Interviewer: The target is a prefoldin subunit from Rhabditomorpha, possibly just one domain of it: MADEELKKAFQDLQFKTNETRALIAQGEVAKKMNTQKQRMSELSAASISEVPNDHAVYRSVGRMFLLTTKDAEIERHNKEALEYKQKIEGFAKQKEYLQRGLEEAERNLREMVQARRA

The starting nanobody, numbered sequentially along its chain, is: QVQLVESGGGLVQAGGSLRLSCAASGSSFDIIKMGWYRQAPGKQRELVAAIRSAGRLNYADSVKGRFTISRDNAKNTVYLQMNSLKPGDTAVYYCNLEVIPEGDFGDYWGQGTQVTVSS

Predicted complex (target, then binder):
């Protein structure tokens, strides 16, 4: 007699495996993009820090330039870098959650198979 | 049935590097885990490194930072890059493949490859 419950459980695991890998791959792309943005913000803050305090600093706002201060621009870029870092950490946590969920499903199927062979 | 072909072992001086590889071939199967275990004379076989189906990595504490596991899913091949080798890494290294395919649950092992690290 064919074990339809086991066959369905195996098919469900195959679907979950493919879905999990796809979601992780999408998250890795987003993580890479935010890592690049974090680097750019950190480099911008470092470059501005080398400007003498008596020099004017301008920020591009669309087609215009806005007069600002050295310290304000350093703080803005450091805040941006922190926000990108937080997004990167969020992607890492999502990846771990997805990995643990799939591994639990694999473990459950292994136990089902072993119980049927015992 | 699944067949595992290991390569890359040998004799190396302390501080040196080796790269182990293990290719899996055979019938279609879903891989849960691919990895490496090692066994020194008089000791129990221990996990060295593993990579799971969704990419999570596990390393033994004794090899973290020195060994790197990776895989090529297209070739069903797992690699172990071993850097900064120590005499305590001397062992037979076994490739391991764990699967849960329909009707063919299995835990497959290679024949083992000797790694010897001289002082």
């Amino acid at each position: 007699m064919a074990d339809e419950e086991l066959k369905k459980a195996f098919q469900d695991l195959q679907f979950k495996t493919n879905e999990t890998r796809a979601l992780i791959a999408q998250g890795e792309v987003a993580k890479k993009m935010n890592t690049q943005k974090q680097r750019m913000s950190e480099l911008s803050a470092a470059s501005i820090s080398e400007v003498p305090n008596d020099h004017a600093v301008y920020r591009s706002v669309g087609r215009m330039f806005l007069l600002t201060t050295k310290d304000a621009e350093i703080e803005r870029h450091n805040k941006e870098a922190l926000e990108y870092k937080q997004k990167i950490e969020g992607f890492a946590k999502q990846k771990e959650y997805l990995q643990r969920g799939l591994e639990e499903a694999e473990r459950n199927l292994r136990e089902m198979v072993q119980a049927r062979r015992a | 049935q699944v067949q595992l072909v290991e390569s890359g072992g040998g004799l190396v001086q302390a501080g040196g590097s080796l790269r182990l590889s293990c290719a899996a071939s055979g019938s279609s199967f879903d891989i849960i885990k691919m990895g490496w275990y090692r066994q020194a004379p008089g000791k129990q076989r221990e996990l060295v490194a593993a990579i799971r189906s969704a990419g999570r990595l596990n390393y033994a504490d004794s090899v973290k930072g020195r060994f790197t596991i990776s895989r090529d899913n297209a070739k069903n091949t797992v690699y172990l890059q071993m850097n900064s080798l120590k005499p305590g890494d001397t062992a037979v290294y076994y490739c391991n493949l764990e699967v849960i395919p329909e009707g063919d649950f299995g835990d497959y092992w290679g024949q083992g490859t000797q790694v010897t690290v001289s002082s």

Designer: All structures and binding changes here are computed predictions, not observations.

Interviewer: The first round is Gly103Tyr in the binder's CDR3, where the glycine grazes target Arg117. Could it weaken the interaction?

Designer: Yes, it likely does. The tyrosine rests against target Leu6, Lys7 and Phe10, but binder Ile100 loses target Arg110. The ring may come at a cost to the loop's fit. The starting design remains the current lead.

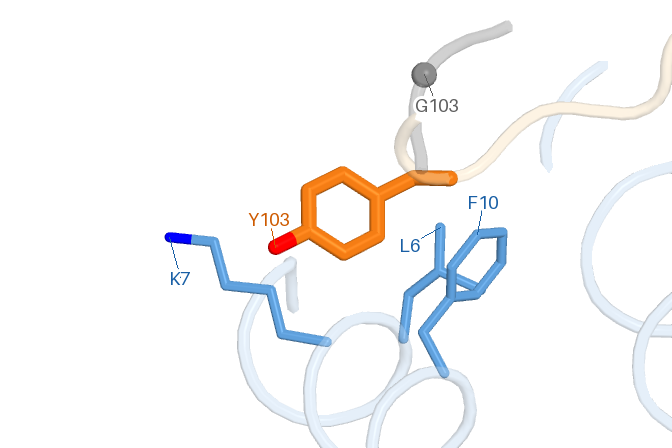
Gly103Tyr by target Leu6, Lys7 and Phe10, with the old side chain gray, the new one orange and target residues blue. Here and below, any dashes link polar atoms that lie close in one sampled model; only those that persist from model to model count as bonds in the text.

Interviewer: CDR2's Ser53 hydrogen-bonds to target Glu106 and, through its backbone, to target Arg21. True or false: Ser53Thr would outperform the current lead.

Designer: False, it should fall far short, with no reliable pose. Threonine keeps the hydroxyl, so its extra methyl may crowd the site.

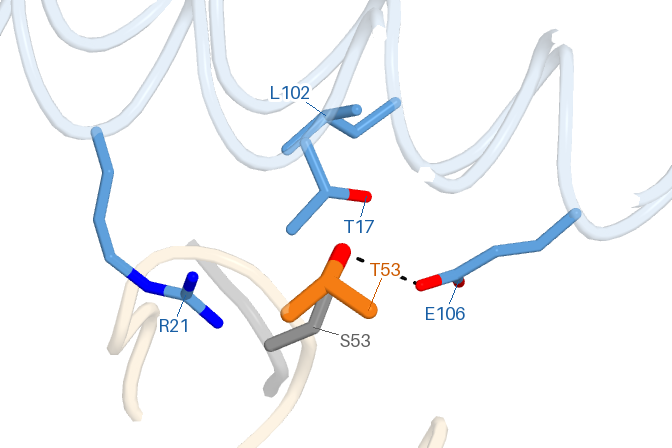
Ser53Thr with target Thr17, Arg21, Leu102 and Glu106.

Interviewer: Does Gly103Tyr + Gly106Tyr lose or gain affinity? In CDR3, Gly103 brushes target Arg117 and Gly106 has no lasting contact.

Designer: It is predicted to lose a great deal, and its placement is uncertain. It fares worse than Gly103Tyr alone, so the loop may need a small or flexible residue at 106.

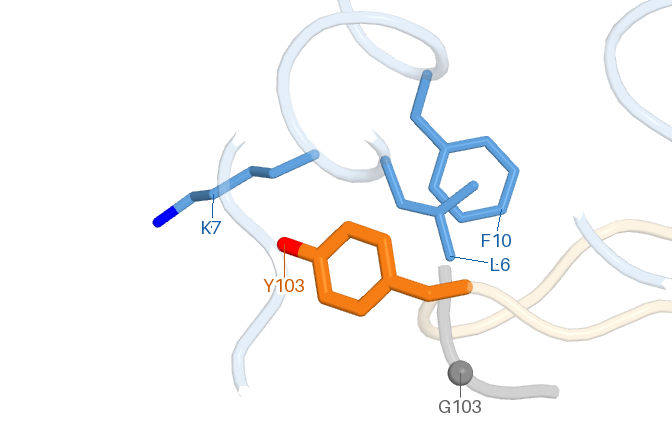
Gly103Tyr with target Leu6, Lys7 and Phe10.

Interviewer: CDR3's Glu98 forms a salt bridge with target Arg110, and Pro101 skims target Phe10. Is Glu98Tyr + Pro101Tyr a help, a hindrance or neither?

Designer: A major predicted hindrance, leaving no dependable pose. Losing the salt bridge is a plausible cause, though the two mutations can't be separated.

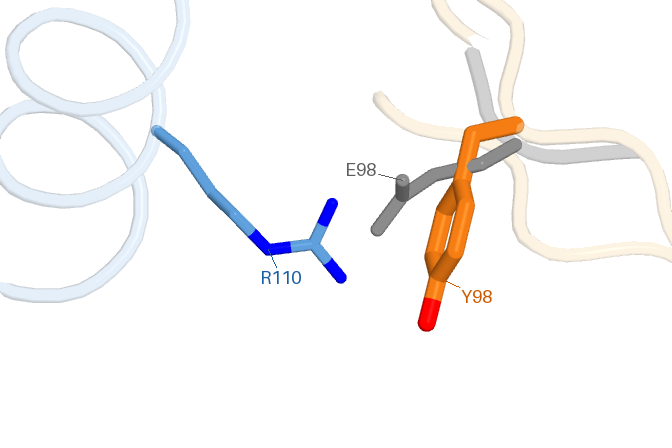
Glu98Tyr, overlaid on the earlier pose, with target Arg110.

Interviewer: CDR2's Gly55 lightly touches target Gln99. Is Gly55His a stronger or weaker binder?

Designer: Much weaker in the model, which can't place it confidently. So light a contact doesn't explain that, but the loop may need a backbone shape that glycine adopts easily.

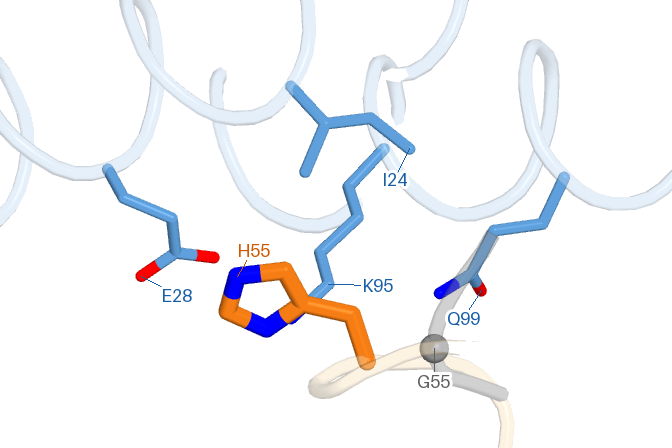
Gly55His, overlaid on the earlier pose, with target Ile24, Glu28, Lys95 and Gln99.

Interviewer: Could Ser53Gly, at the serine bonded to target Arg21 and Glu106, weaken binding?

Designer: Yes, it likely weakens it severely, and no clear pose emerges. Glycine removes the hydroxyl and may loosen CDR2, so smallness alone seems insufficient.

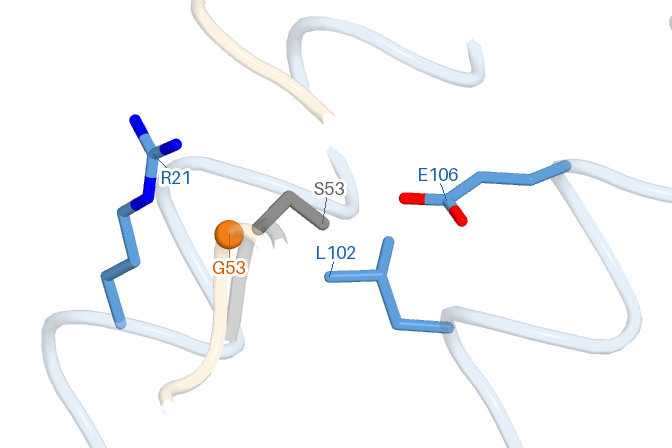
Ser53Gly with target Arg21, Leu102 and Glu106.

Interviewer: True or false: Glu98Lys, at the binder's salt bridge to target Arg110, would beat the current lead.

Designer: False, it should do far worse, without a trustworthy pose. A positive charge facing arginine would turn attraction into repulsion. Both replacements of Glu98 point to a need for the acid.

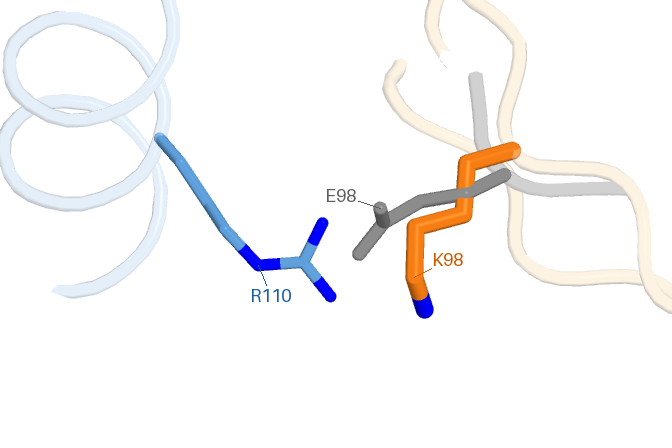
Glu98Lys, overlaid on the earlier pose, with target Arg110.

Interviewer: CDR2's Arg56 lies against target Gln99 and forms a salt bridge with target Glu103, though near the like-charged target Arg100. Does Arg56Thr lose or gain affinity?

Designer: The prediction is a large loss, with the pose unresolved. Threonine is short and neutral, and the bridge and packing probably matter more than any repulsion relieved.

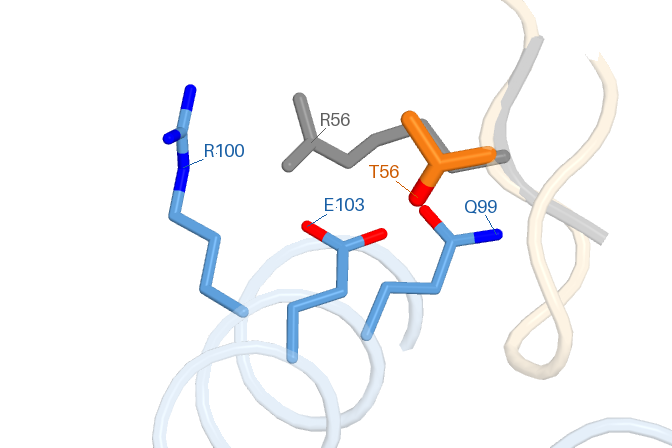
Arg56Thr, overlaid on the earlier pose, with target Gln99, Arg100 and Glu103.

Interviewer: What's your verdict on Ser53Asp, again at the binder's link to target Arg21 and Glu106?

Designer: A serious hindrance, computationally, with no convincing pose. Aspartate might suit the arginine, but it likely repels the glutamate that serine bonds to.

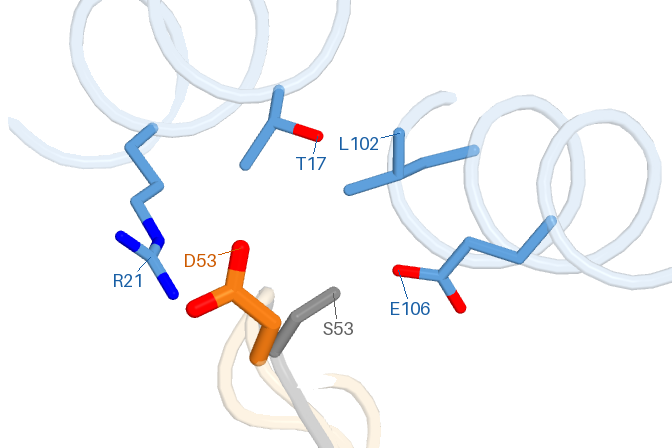
Ser53Asp, overlaid on the earlier pose, with target Thr17, Arg21, Leu102 and Glu106.

Interviewer: CDR1's Ile32 sits against target Glu106, which binder Ser53 hydrogen-bonds. Is Ile32Ser + Ser53Trp stronger or weaker?

Designer: Far weaker by prediction, and its position is doubtful. Serine offers less packing surface and tryptophan probably overfills position 53. Either could be responsible.

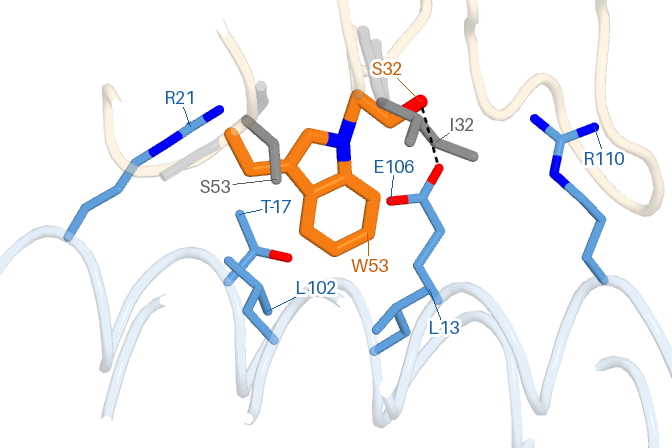
Ser53Trp and Ile32Ser with target Leu13, Thr17, Arg21, Leu102, Glu106 and Arg110.

Interviewer: Could Ile32Trp, at that same contact with target Glu106, weaken the interaction?

Designer: Yes, it probably does. Tryptophan keeps that contact and reaches target Leu13, but binder Ile100 loses target Leu109. The larger ring may nudge CDR3 aside.

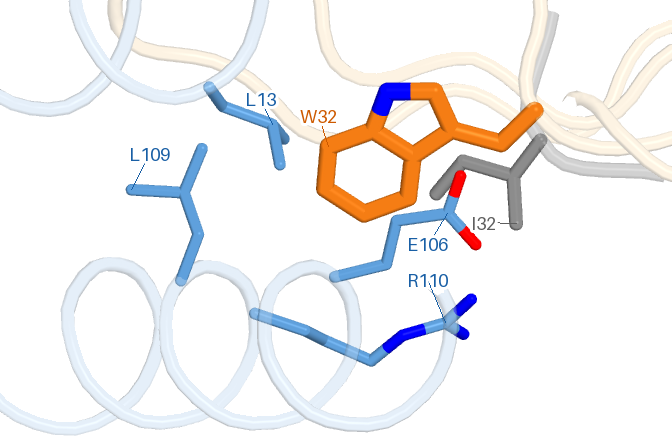
Ile32Trp with target Leu13, Glu106, Leu109 and Arg110.

Interviewer: True or false: Arg56Gly, replacing the arginine that meets target Gln99 and Glu103, would outperform the current lead.

Designer: False, it should trail badly, with no settled pose. As with threonine, the missing reach and charge are the likely reason.

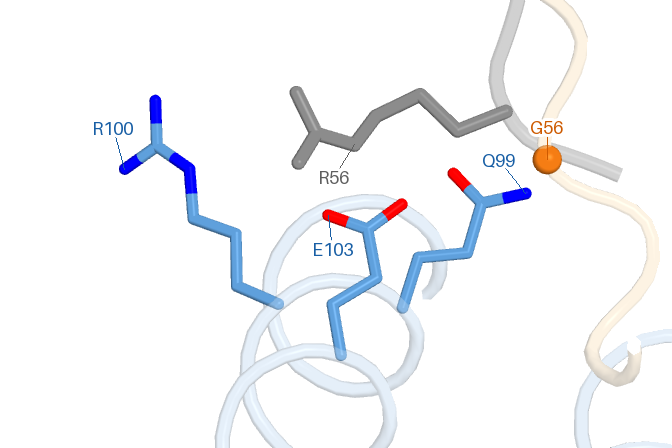
Arg56Gly with target Gln99, Arg100 and Glu103.

Interviewer: Binder Arg56 bridges to target Glu103, and CDR3's Ile100 rests on target Leu109 and Arg110. Does Arg56Ala + Ile100Arg lose or gain affinity?

Designer: A heavy loss is expected, and the pose is unreliable. Removing Arg56 could suffice to explain it, so this says little about Ile100Arg, although target Arg110 might repel it. The starting design is still the current lead.

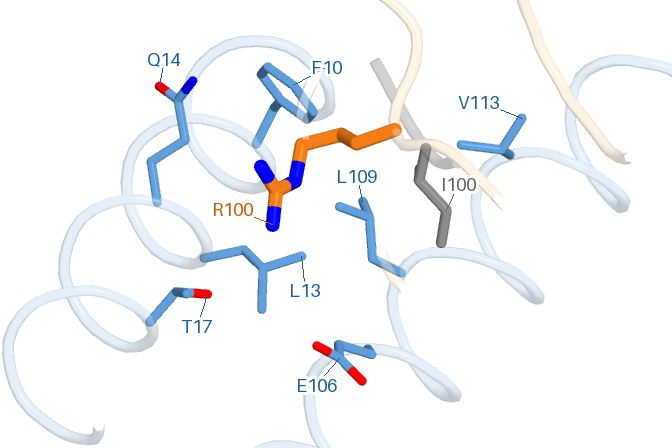
Ile100Arg, overlaid on the earlier pose, with target Phe10, Leu13, Gln14, Thr17, Glu106, Leu109 and Val113.

Interviewer: In CDR3, Val99 has no lasting target contact and Gly103 grazes target Arg117. Does Val99Ala + Gly103Tyr help, hinder or do neither?

Designer: It is a predicted help and becomes the current lead. Ala99 also stays off the target, while Tyr103 lies against target Lys7 and Phe10. Binder Phe105 gains target Phe10 and Leu109, as binder Ile100 loses target Leu109 and Arg110. Since Gly103Tyr alone does worse, the smaller alanine may let the loop settle with both rings on this largely hydrophobic patch. Val99Ala's effect on its own is unknown.

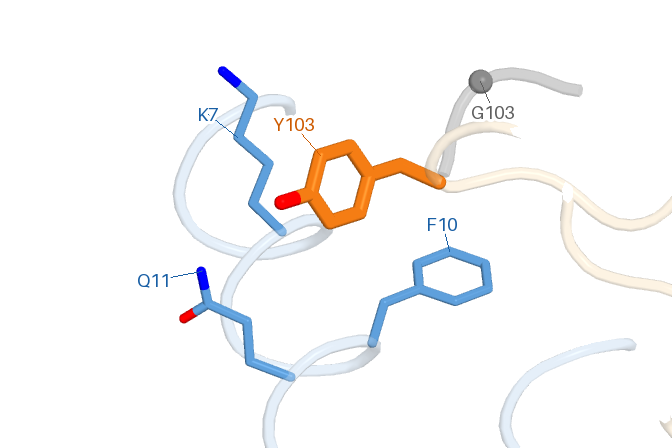
Gly103Tyr with target Lys7, Phe10 and Gln11.

Interviewer: CDR2's Arg52 packs against target Glu103 and forms salt bridges with it and target Glu106, while Ser53 bonds to target Arg21 and Glu106. Is Arg52Lys + Ser53Lys stronger or weaker than the new lead?

Designer: Much weaker in the prediction, with no credible pose, so it is dropped. Lysine keeps the charge at 52 but may not span two acids as arginine's broad tip does. At 53 it may be too long. Neither can be blamed alone.

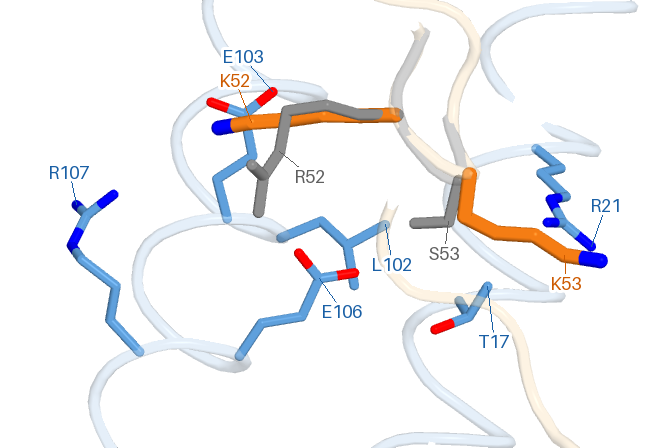
Ser53Lys and Arg52Lys, overlaid on the earlier pose, with target Thr17, Arg21, Leu102, Glu103, Glu106 and Arg107.

Interviewer: In the current lead, CDR3's Pro101 has no steady target contact. Could Pro101Leu weaken binding?

Designer: Unlikely; it should strengthen it, and the mutation is kept. Leucine makes no steady contact either. Binder Ser53 loses its hydrogen bond to target Glu106, and binder Glu98 stops packing against target Arg110 but keeps the salt bridge. The contacts don't explain the gain; perhaps removing proline lets the loop relax.

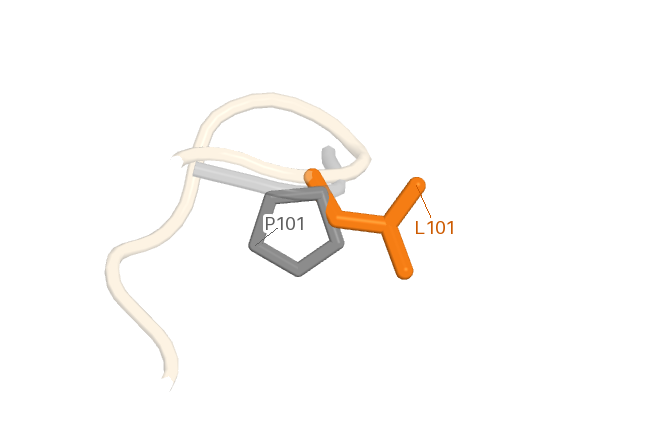
Pro101Leu, with no target residue close enough to be drawn.

Interviewer: Which design is best overall?

Designer: The one carrying Val99Ala + Gly103Tyr + Pro101Leu. It is predicted to bind far better than the start, with moderate confidence in its interface. Its sequence is: QVQLVESGGGLVQAGGSLRLSCAASGSSFDIIKMGWYRQAPGKQRELVAAIRSAGRLNYADSVKGRFTISRDNAKNTVYLQMNSLKPGDTAVYYCNLEAILEYDFGDYWGQGTQVTVSS

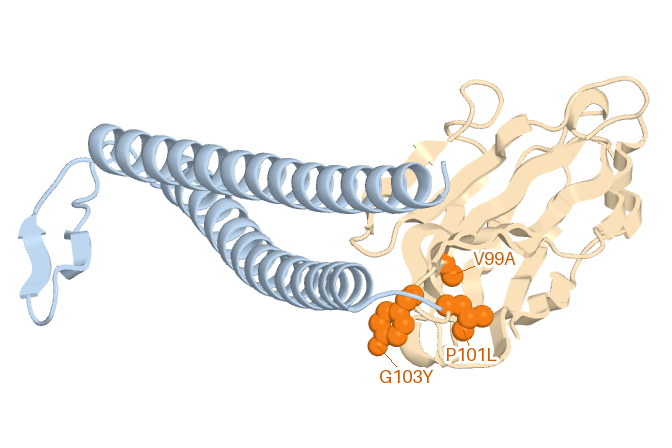
The final complex, target pale blue and binder pale orange, with side chains that differ from the start as orange spheres.

Interviewer: What does this target want from a binder?

Designer: The predictions favor matching charges along its helices: binder Arg52 and Arg56 facing target Glu103, with Arg52 also reaching target Glu106, and binder Glu98 and Asp104 facing target Arg110 and Arg117, respectively. Binder Ser53 and Ala54 make backbone hydrogen bonds to target Arg21 and Gln99. Serine's size and shape may matter more than its bond to target Glu106, which the best design lacks.

They also favor hydrophobic and aromatic side chains around target Phe10. Binder Ile100, Tyr103 and Phe105 all meet it, and Phe105 extends to target Leu109, Arg110 and Val113. Tyr103 is favored in company with Ala99, and Leu101 helps on top of that pair, so residues off the interface deserve attention too.

On these predictions, avoid replacing binder Ser53, shortening Arg56, reversing the charge at 98, or adding bulk at 32, 55 or 106.